# Mutations in a minibinder against the ferritin-related protein YciE

The target was the ferritin-related protein YciE from Alphaproteobacteria.

Target sequence: MADAQHTSLIITGLKNAHAMENQALSIMKPQVSRIENYPEVARRLEQHIAETESQIARLEDLLDSFDTDHSTLKDMALSVAGSVAAMGHTIAADEILKNSFANFAFEHFEIAAYKSMLVLSELGGYREVTAVLQTNLKEEQAMAQWLDENLRDVTLRFASLKESGQTAKV

Starting binder sequence: QKKVTLEDVMKELKKYMDLQKELEDMEKSGDADDKSIYKQVKKIMKQGKRLMKKMLKFAGLDKLAEEFDQ

Here is the predicted structure of the unmutated complex.
Amino acid sequence: MADAQHTSLIITGLKNAHAMENQALSIMKPQVSRIENYPEVARRLEQHIAETESQIARLEDLLDSFDTDHSTLKDMALSVAGSVAAMGHTIAADEILKNSFANFAFEHFEIAAYKSMLVLSELGGYREVTAVLQTNLKEEQAMAQWLDENLRDVTLRFASLKESGQTAKV
Amino acid sequence: QKKVTLEDVMKELKKYMDLQKELEDMEKSGDADDKSIYKQVKKIMKQGKRLMKKMLKFAGLDKLAEEFDQ
Repeated sequence: MADAQHTSLIITGLKNAHAMENQALSIMKPQVSRIENYPEVARRLEQHIAETESQIARLEDLLDSFDTDHSTLKDMALSVAGSVAAMGHTIAADEILKNSFANFAFEHFEIAAYKSMLVLSELGGYREVTAVLQTNLKEEQAMAQWLDENLRDVTLRFASLKESGQTAKV
Repeated sequence: QKKVTLEDVMKELKKYMDLQKELEDMEKSGDADDKSIYKQVKKIMKQGKRLMKKMLKFAGLDKLAEEFDQ
């Protein structure tokens, strides 16, 4: 009974993390294609998109090991890819700043999600799950730190571009 | 219908992070039983769904946010 409930929570958490990472892609990918004047942001986002794709693959391998069906999550990811062109911030004059804040908020959501799952996986002795969650967490912590450190530079660059009459929003 | 703002997202994020910190405190104390930990993890998962829906709406992905909640 307790073991079945614990395993059920682990599977639910892995499915939630899988959905979370696919939605991170839906938020990041439209940003990369629109960035013109912030090359370090574009470069780091491209790197993190690749990291996120690896994280999704690790989560899928774990879900397969529990003999679970994750086809609905793939259908959701395909629906997200079809929606990427309709990003809601394209009109905002400070798009790069709003996206930077959104990215920062999402990374902290991911960090808290992985830390919560680690408590559960460590309690149950799920060693393979724990190893994957630790790997993903480390990558999310690095991205969050980079965003935090880079926010000042993005803000200063936005102000400079706007003062000179150049395209500052992206 | 009002748009989701960054302030709305940050409020839900704070609630989520507070629940996660509470889970860490429960683990650190060593006094919490498994049932209490499972209950706290379920609270975190529920709040996580709320937060993700708000993040998707803030990003302009309202269709996906509504489908996710289903």

All structures and effects on binding described here were predicted computationally, and none was measured in an experiment.

## Q20F

The mutation Q20F, in helix 1 of the binder, gave a variant predicted to bind worse than the starting design. Like the glutamine, the phenylalanine lay against target A112 and K115, but the binder shifted, losing contacts with target F101 and H108 while gaining others. The ring may have been too bulky for this site. The starting design remained the parent.

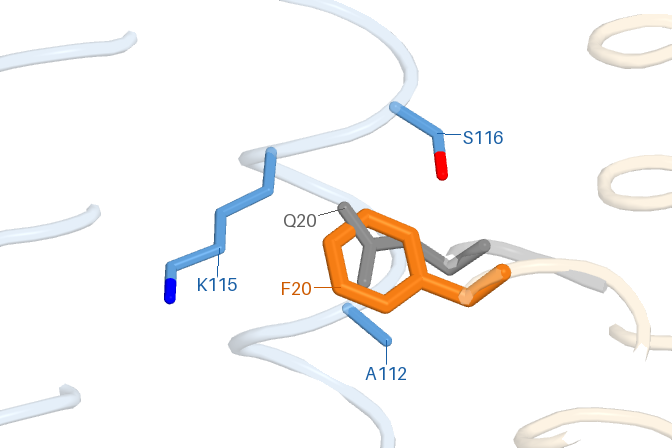
Q20F beside target A112, K115 and S116, with the old side chain in gray, the new one in orange and target residues in blue. In every panel, a dashed line is a polar contact in that particular model; a bond that most other predictions lack is treated as absent in the text.

## M55F

With M55F in helix 2, the modelled interaction became much stronger. Both side chains packed against target A105, F106 and F109, but a rigid aromatic ring probably suited this phenylalanine-rich patch better than flexible methionine did. Binder M52 also gained a contact with target A19 and a backbone hydrogen bond to target Q23, although binder Y16 lost its hydrogen bond to the backbone of target A113. This variant became the parent.

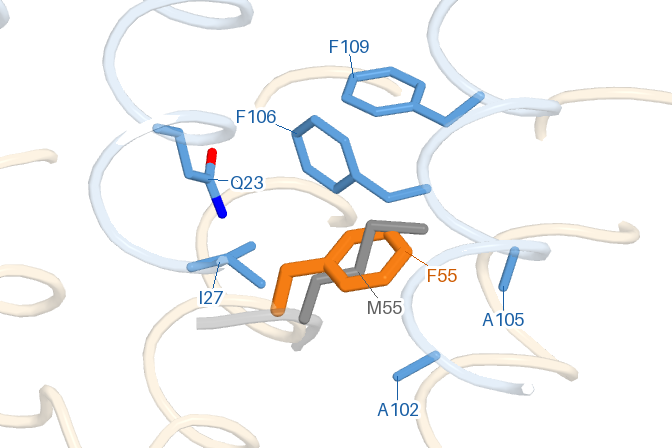
M55F among target Q23, I27, A102, A105, F106 and F109.

## L23N

L23N, in helix 1, was expected to reduce affinity greatly. The leucine had rested on target S116 and V119, whereas the asparagine variant could not be placed reliably on the target. A polar amide was presumably a poor substitute for hydrocarbon next to the valine, and L23 was retained.

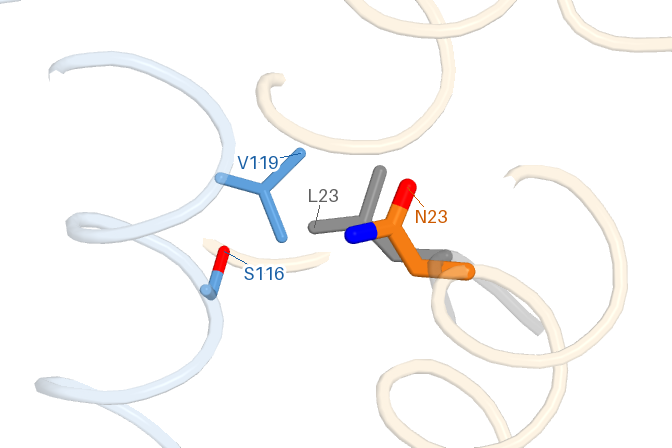
L23N with target S116 and V119.

## L13I and F55D

A variant combining L13I in helix 1 with F55D in helix 2 was predicted to bind far worse. In the parent, both positions touched target A105 and F109, and F55 also met target F106. No dependable binding arrangement emerged for the variant, which was discarded. Burying a charged aspartate in a hydrophobic patch was the likelier problem, but the mutations were not tested separately.

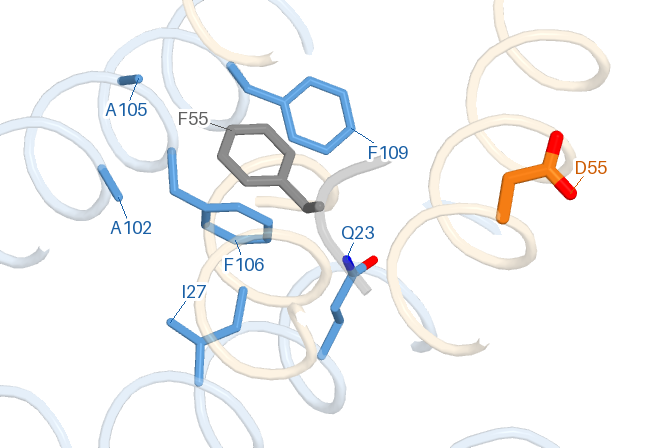
F55D near target A105, F106 and F109, with the variant superimposed on the parent's pose.

## L61K

L61K, in the loop after helix 2, left the predicted affinity essentially unchanged. The leucine had only grazed target S26 and M87, and the lysine formed a hydrogen bond to the backbone of target S83. Little packing was at stake, and the new bond may simply have replaced one to water. The parent kept L61.

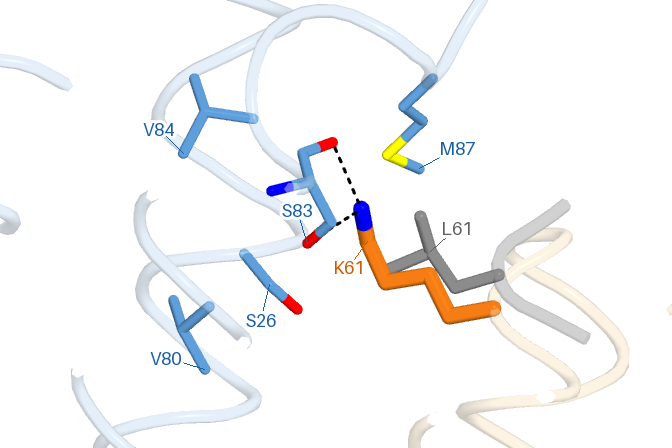
L61K near target S26, S83, V84 and M87.

## A59S

Introducing A59S into helix 2 was expected to enhance affinity. The alanine had made marginal contact with target I27, and the serine brushed both I27 and M87 of the target. So small a difference in contacts did not explain the gain. The variant, carrying M55F and A59S, became the parent.

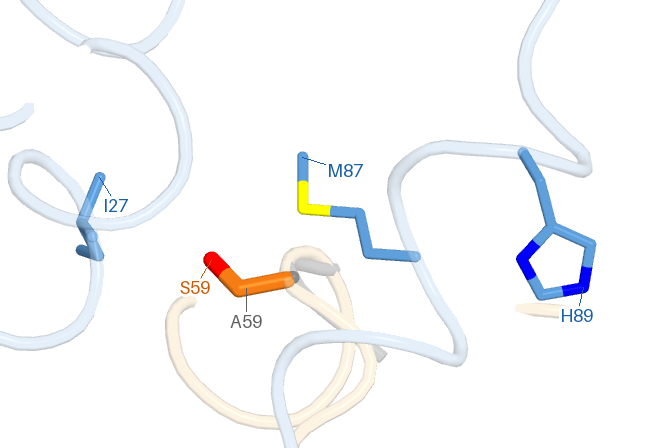
A59S beside target I27, M87 and H89.

## M10I

The modelled interaction weakened with M10I in helix 1. Methionine had reached target F101, while isoleucine only skimmed target A105. Both are hydrophobic, so the difference probably lay in shape, with the shorter, branched side chain unable to span the gap. The mutation was dropped.

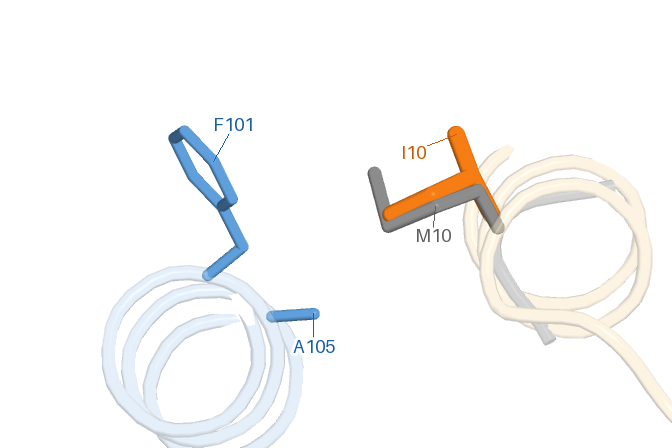
M10I with target F101 and A105.

## Q20V and L61K

Together, Q20V in helix 1 and L61K in the loop gave a variant predicted to bind better. Position 20 kept its contact with target A112 and exchanged target K115 for S116. Where L61 had packed against target S83, K61 lay along both S83 and V84 and hydrogen-bonded to the S83 backbone. Binder E24 and V41 also came into contact with target K115 and L120, respectively.

The earlier neutral result for L61K suggested a role for the compact valine, perhaps in letting the helices settle closer. That test preceded A59S, however, so neither mutation could be credited alone. Both were carried into the new parent.

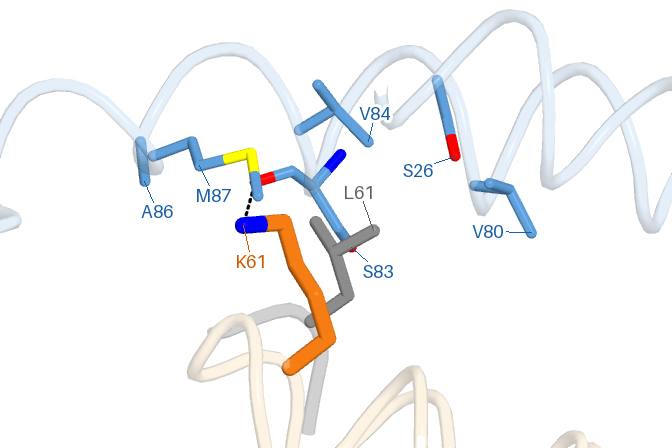
L61K in the double variant, near target V80, S83, V84 and M87.

## V20N

V20N was expected to reduce affinity. The asparagine still touched target A112 but no longer met S116, and the contacts of binder E24 and V41 disappeared, as did the packing of binder K61 on target S83. Because asparagine and valine are similar in size, the result suggested that this site favored a nonpolar side chain as well as a compact one. V20 stayed.

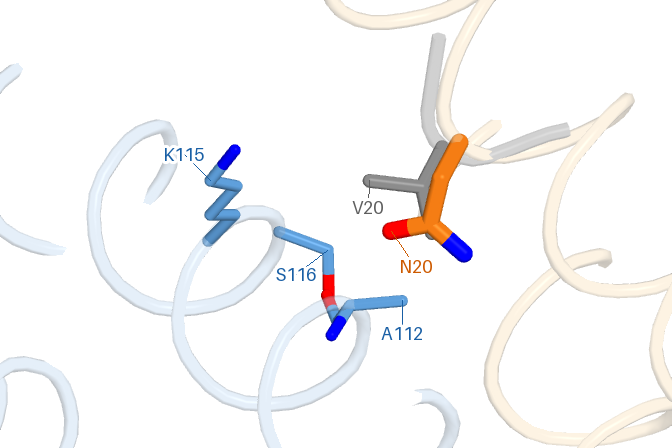
V20N beside target A112, K115 and S116.

## E27L

The helix 1 variant E27L was predicted to bind worse. The glutamate had packed on target V119, close to the negative charge of target E122. Leucine preserved the packing and removed the like-charge pairing, which might have seemed helpful. Apart from a distant loss of packing between binder K61 and target S83, the contacts offered no explanation. The parent was unchanged.

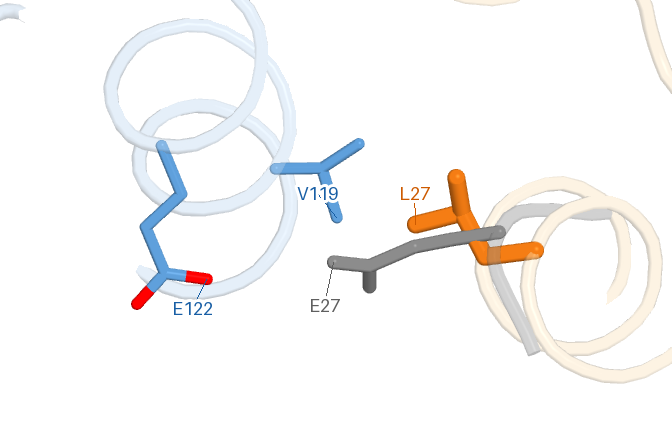
E27L with target V119 and E122.

## Y16Q and G48S

When Y16Q in helix 1 was paired with G48S in helix 2, the modelled interaction became much weaker. The tyrosine had covered target F109, A112 and A113, and glutamine failed to reach A113. S48, like the glycine, hardly touched target F109. Binder V20 and E24 also lost contacts with target S116 and K115. Removal of the ring, crowding at position 48 or both could have been responsible, and neither mutation was kept.

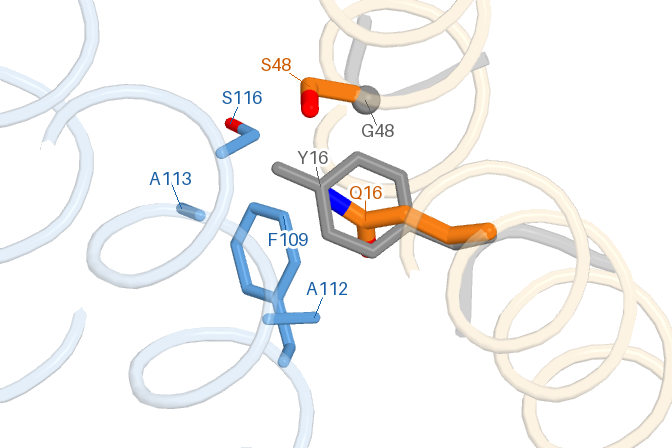
Y16Q and G48S near target F109, A112, A113 and S116.

## F55A

F55A was expected to reduce affinity sharply. Phenylalanine had fitted against target A105, F106 and F109, but alanine made only a glancing contact with target A102. The binder shifted, and its L13 came away from target A105 and F109. New hydrogen bonds from binder Y16 to the target backbone apparently could not compensate for the missing hydrophobic bulk. F55 was retained.

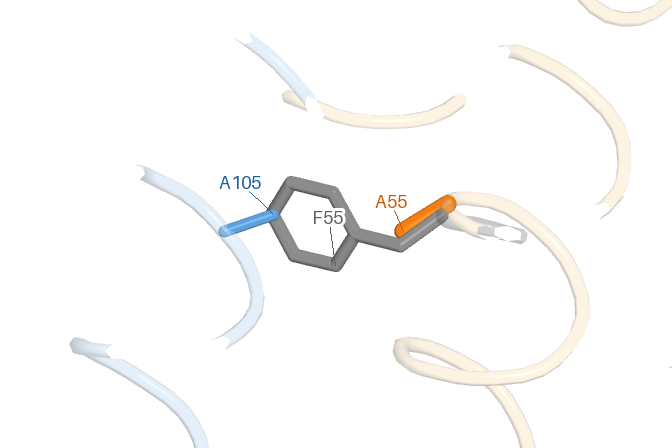
F55A near target A105, with the parent binder superimposed on the variant's pose.

## Y16L and F68M

The variant with Y16L in helix 1 and F68M in helix 3 was predicted to bind far worse. Leucine held on to target F109 and A112 but lost A113, and methionine made no lasting contact where F68 had met target M76. As in the Y16Q variant, contacts from binder V20 and E24 were lost too. This hinted that tyrosine helped seat helix 1, although position 16 was never mutated alone. The pair was set aside.

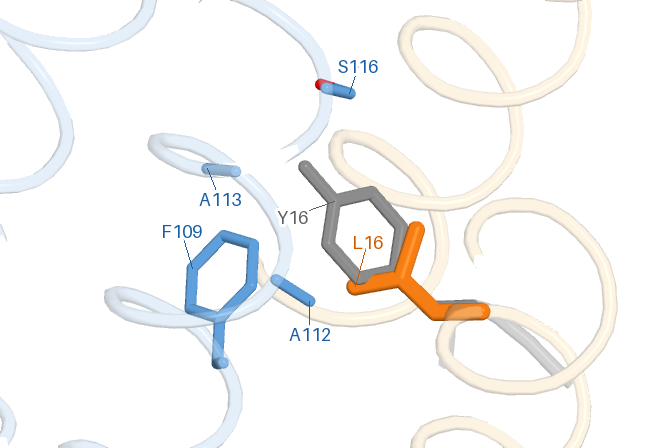
Y16L beside target F109, A112, A113 and S116.

## L13S

A much weaker modelled interaction followed from L13S in helix 1. Leucine had packed against target A105, H108 and F109, whereas serine scarcely reached A105. Farther along the helix, binder V20 and E24 again lost contacts. The small polar side chain probably left a gap in the hydrophobic center of the interface, and the parent kept L13.

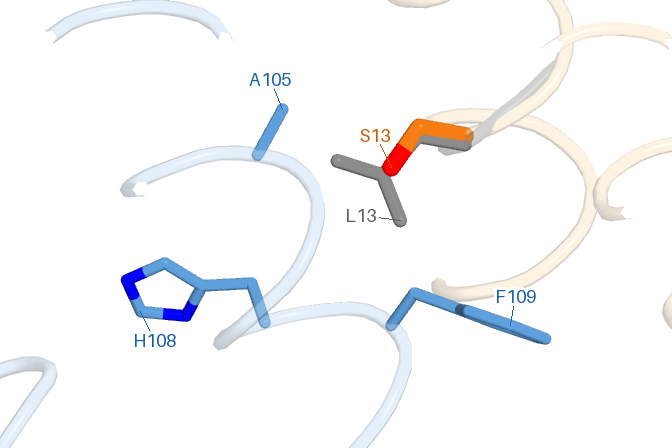
L13S with target A105, H108 and F109.

## M45K

M45K, in helix 2, was expected to reduce affinity substantially. Methionine had lain across target L9 and T12, and lysine kept only T12. Binder M52 also lost its contact with target A19 and its hydrogen bond to target Q23. Although lysine is similarly long and flexible, its charged tip was probably ill suited to the neighboring leucine. The mutation was not adopted.

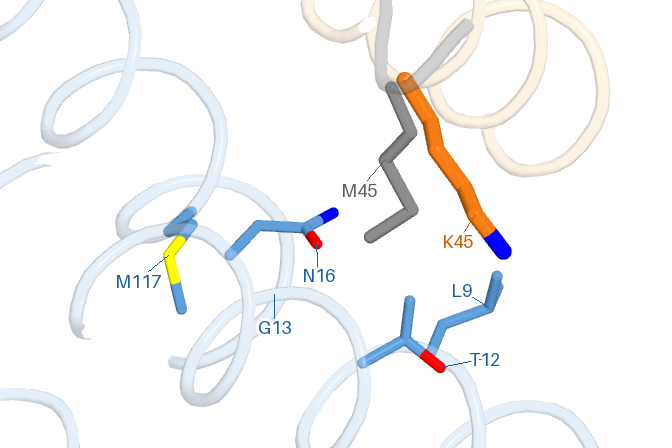
M45K near target L9, T12, G13 and N16.

## G48V and F58W

Combining G48V and F58W in helix 2 produced a variant predicted to bind much worse. Valine packed on target N16 and F109, where glycine had only brushed F109, and tryptophan added target H89 to the phenylalanine's contact with A102. Elsewhere, binder E24, Y38 and V41 lost contacts with target K115, Q5 and L120, respectively. The extra bulk at either site may have propped the surfaces apart, and the variant was discarded.

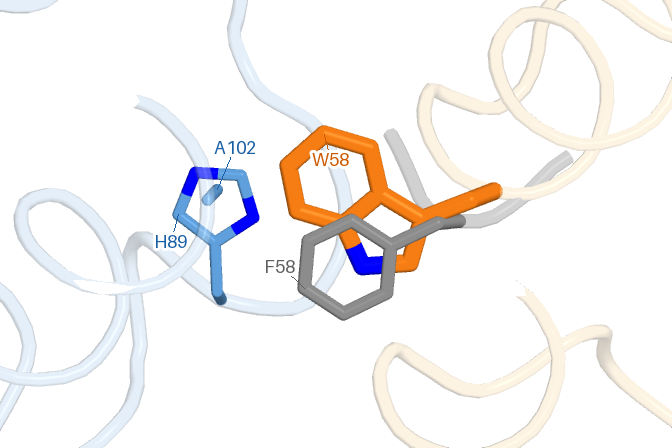
F58W beside target H89 and A102.

## I37M

With I37M in helix 2, the modelled interaction grew far weaker. Isoleucine had packed against target L123, but the binder moved and methionine met target K98 instead. The branched side chain may have helped hold the binder in register, although the contacts did not show why so conservative a mutation had so large an effect. I37 was retained.

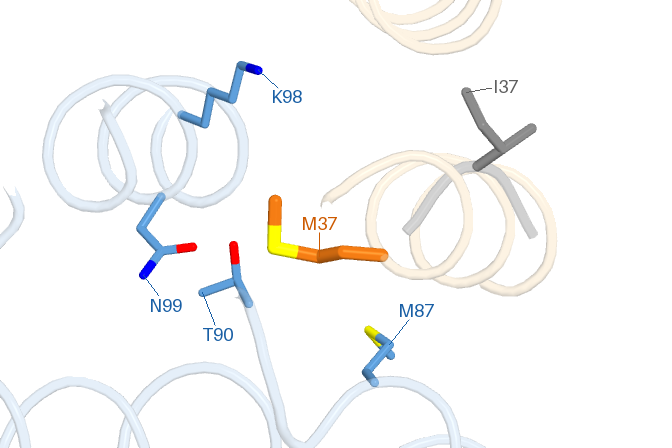
I37M near target M87, T90, K98 and N99, with the parent binder superimposed on the variant's pose.

## The design with Q20V, M55F, A59S and L61K

The best design overall carried Q20V, M55F, A59S and L61K. It was predicted to bind far better than the starting design, and its interface was modelled with confidence.

Final binder sequence: QKKVTLEDVMKELKKYMDLVKELEDMEKSGDADDKSIYKQVKKIMKQGKRLMKKFLKFSGKDKLAEEFDQ

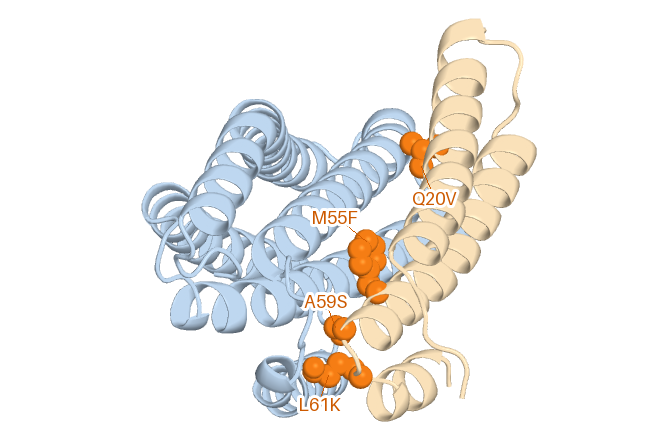
The final complex, with the target in pale blue, the binder in pale orange and the mutated side chains as orange spheres.

## What the predictions favored against YciE

The predictions favored a binder that covered the hydrophobic patch around target A105, F106 and F109. Binder L13, Y16, L51, M52 and F55 converged there. Position 55 did best with an aromatic ring, ahead of methionine or alanine, and position 13 strongly preferred leucine to serine. Support for tyrosine at 16 and glycine at 48 came only from double variants.

Beyond this center, the preferred side chains were mostly nonpolar and matched to the available space: methionine for reach at 10, compact valine at 20 against target A112 and S116, leucine at 23 against target V119, isoleucine at 37 against target L123, and methionine at 45 against target L9. Polar residues suited the rim, where serine was favored at 59, lysine was accommodated at 61, and glutamate outperformed leucine at 27 despite a nearby like charge.

The predictions argued against placing polar or charged groups on the hydrophobic contacts, shrinking the central side chains, or adding a large ring at position 20. They also cautioned against adding bulk for the sake of local contacts when packing elsewhere along the helices was lost.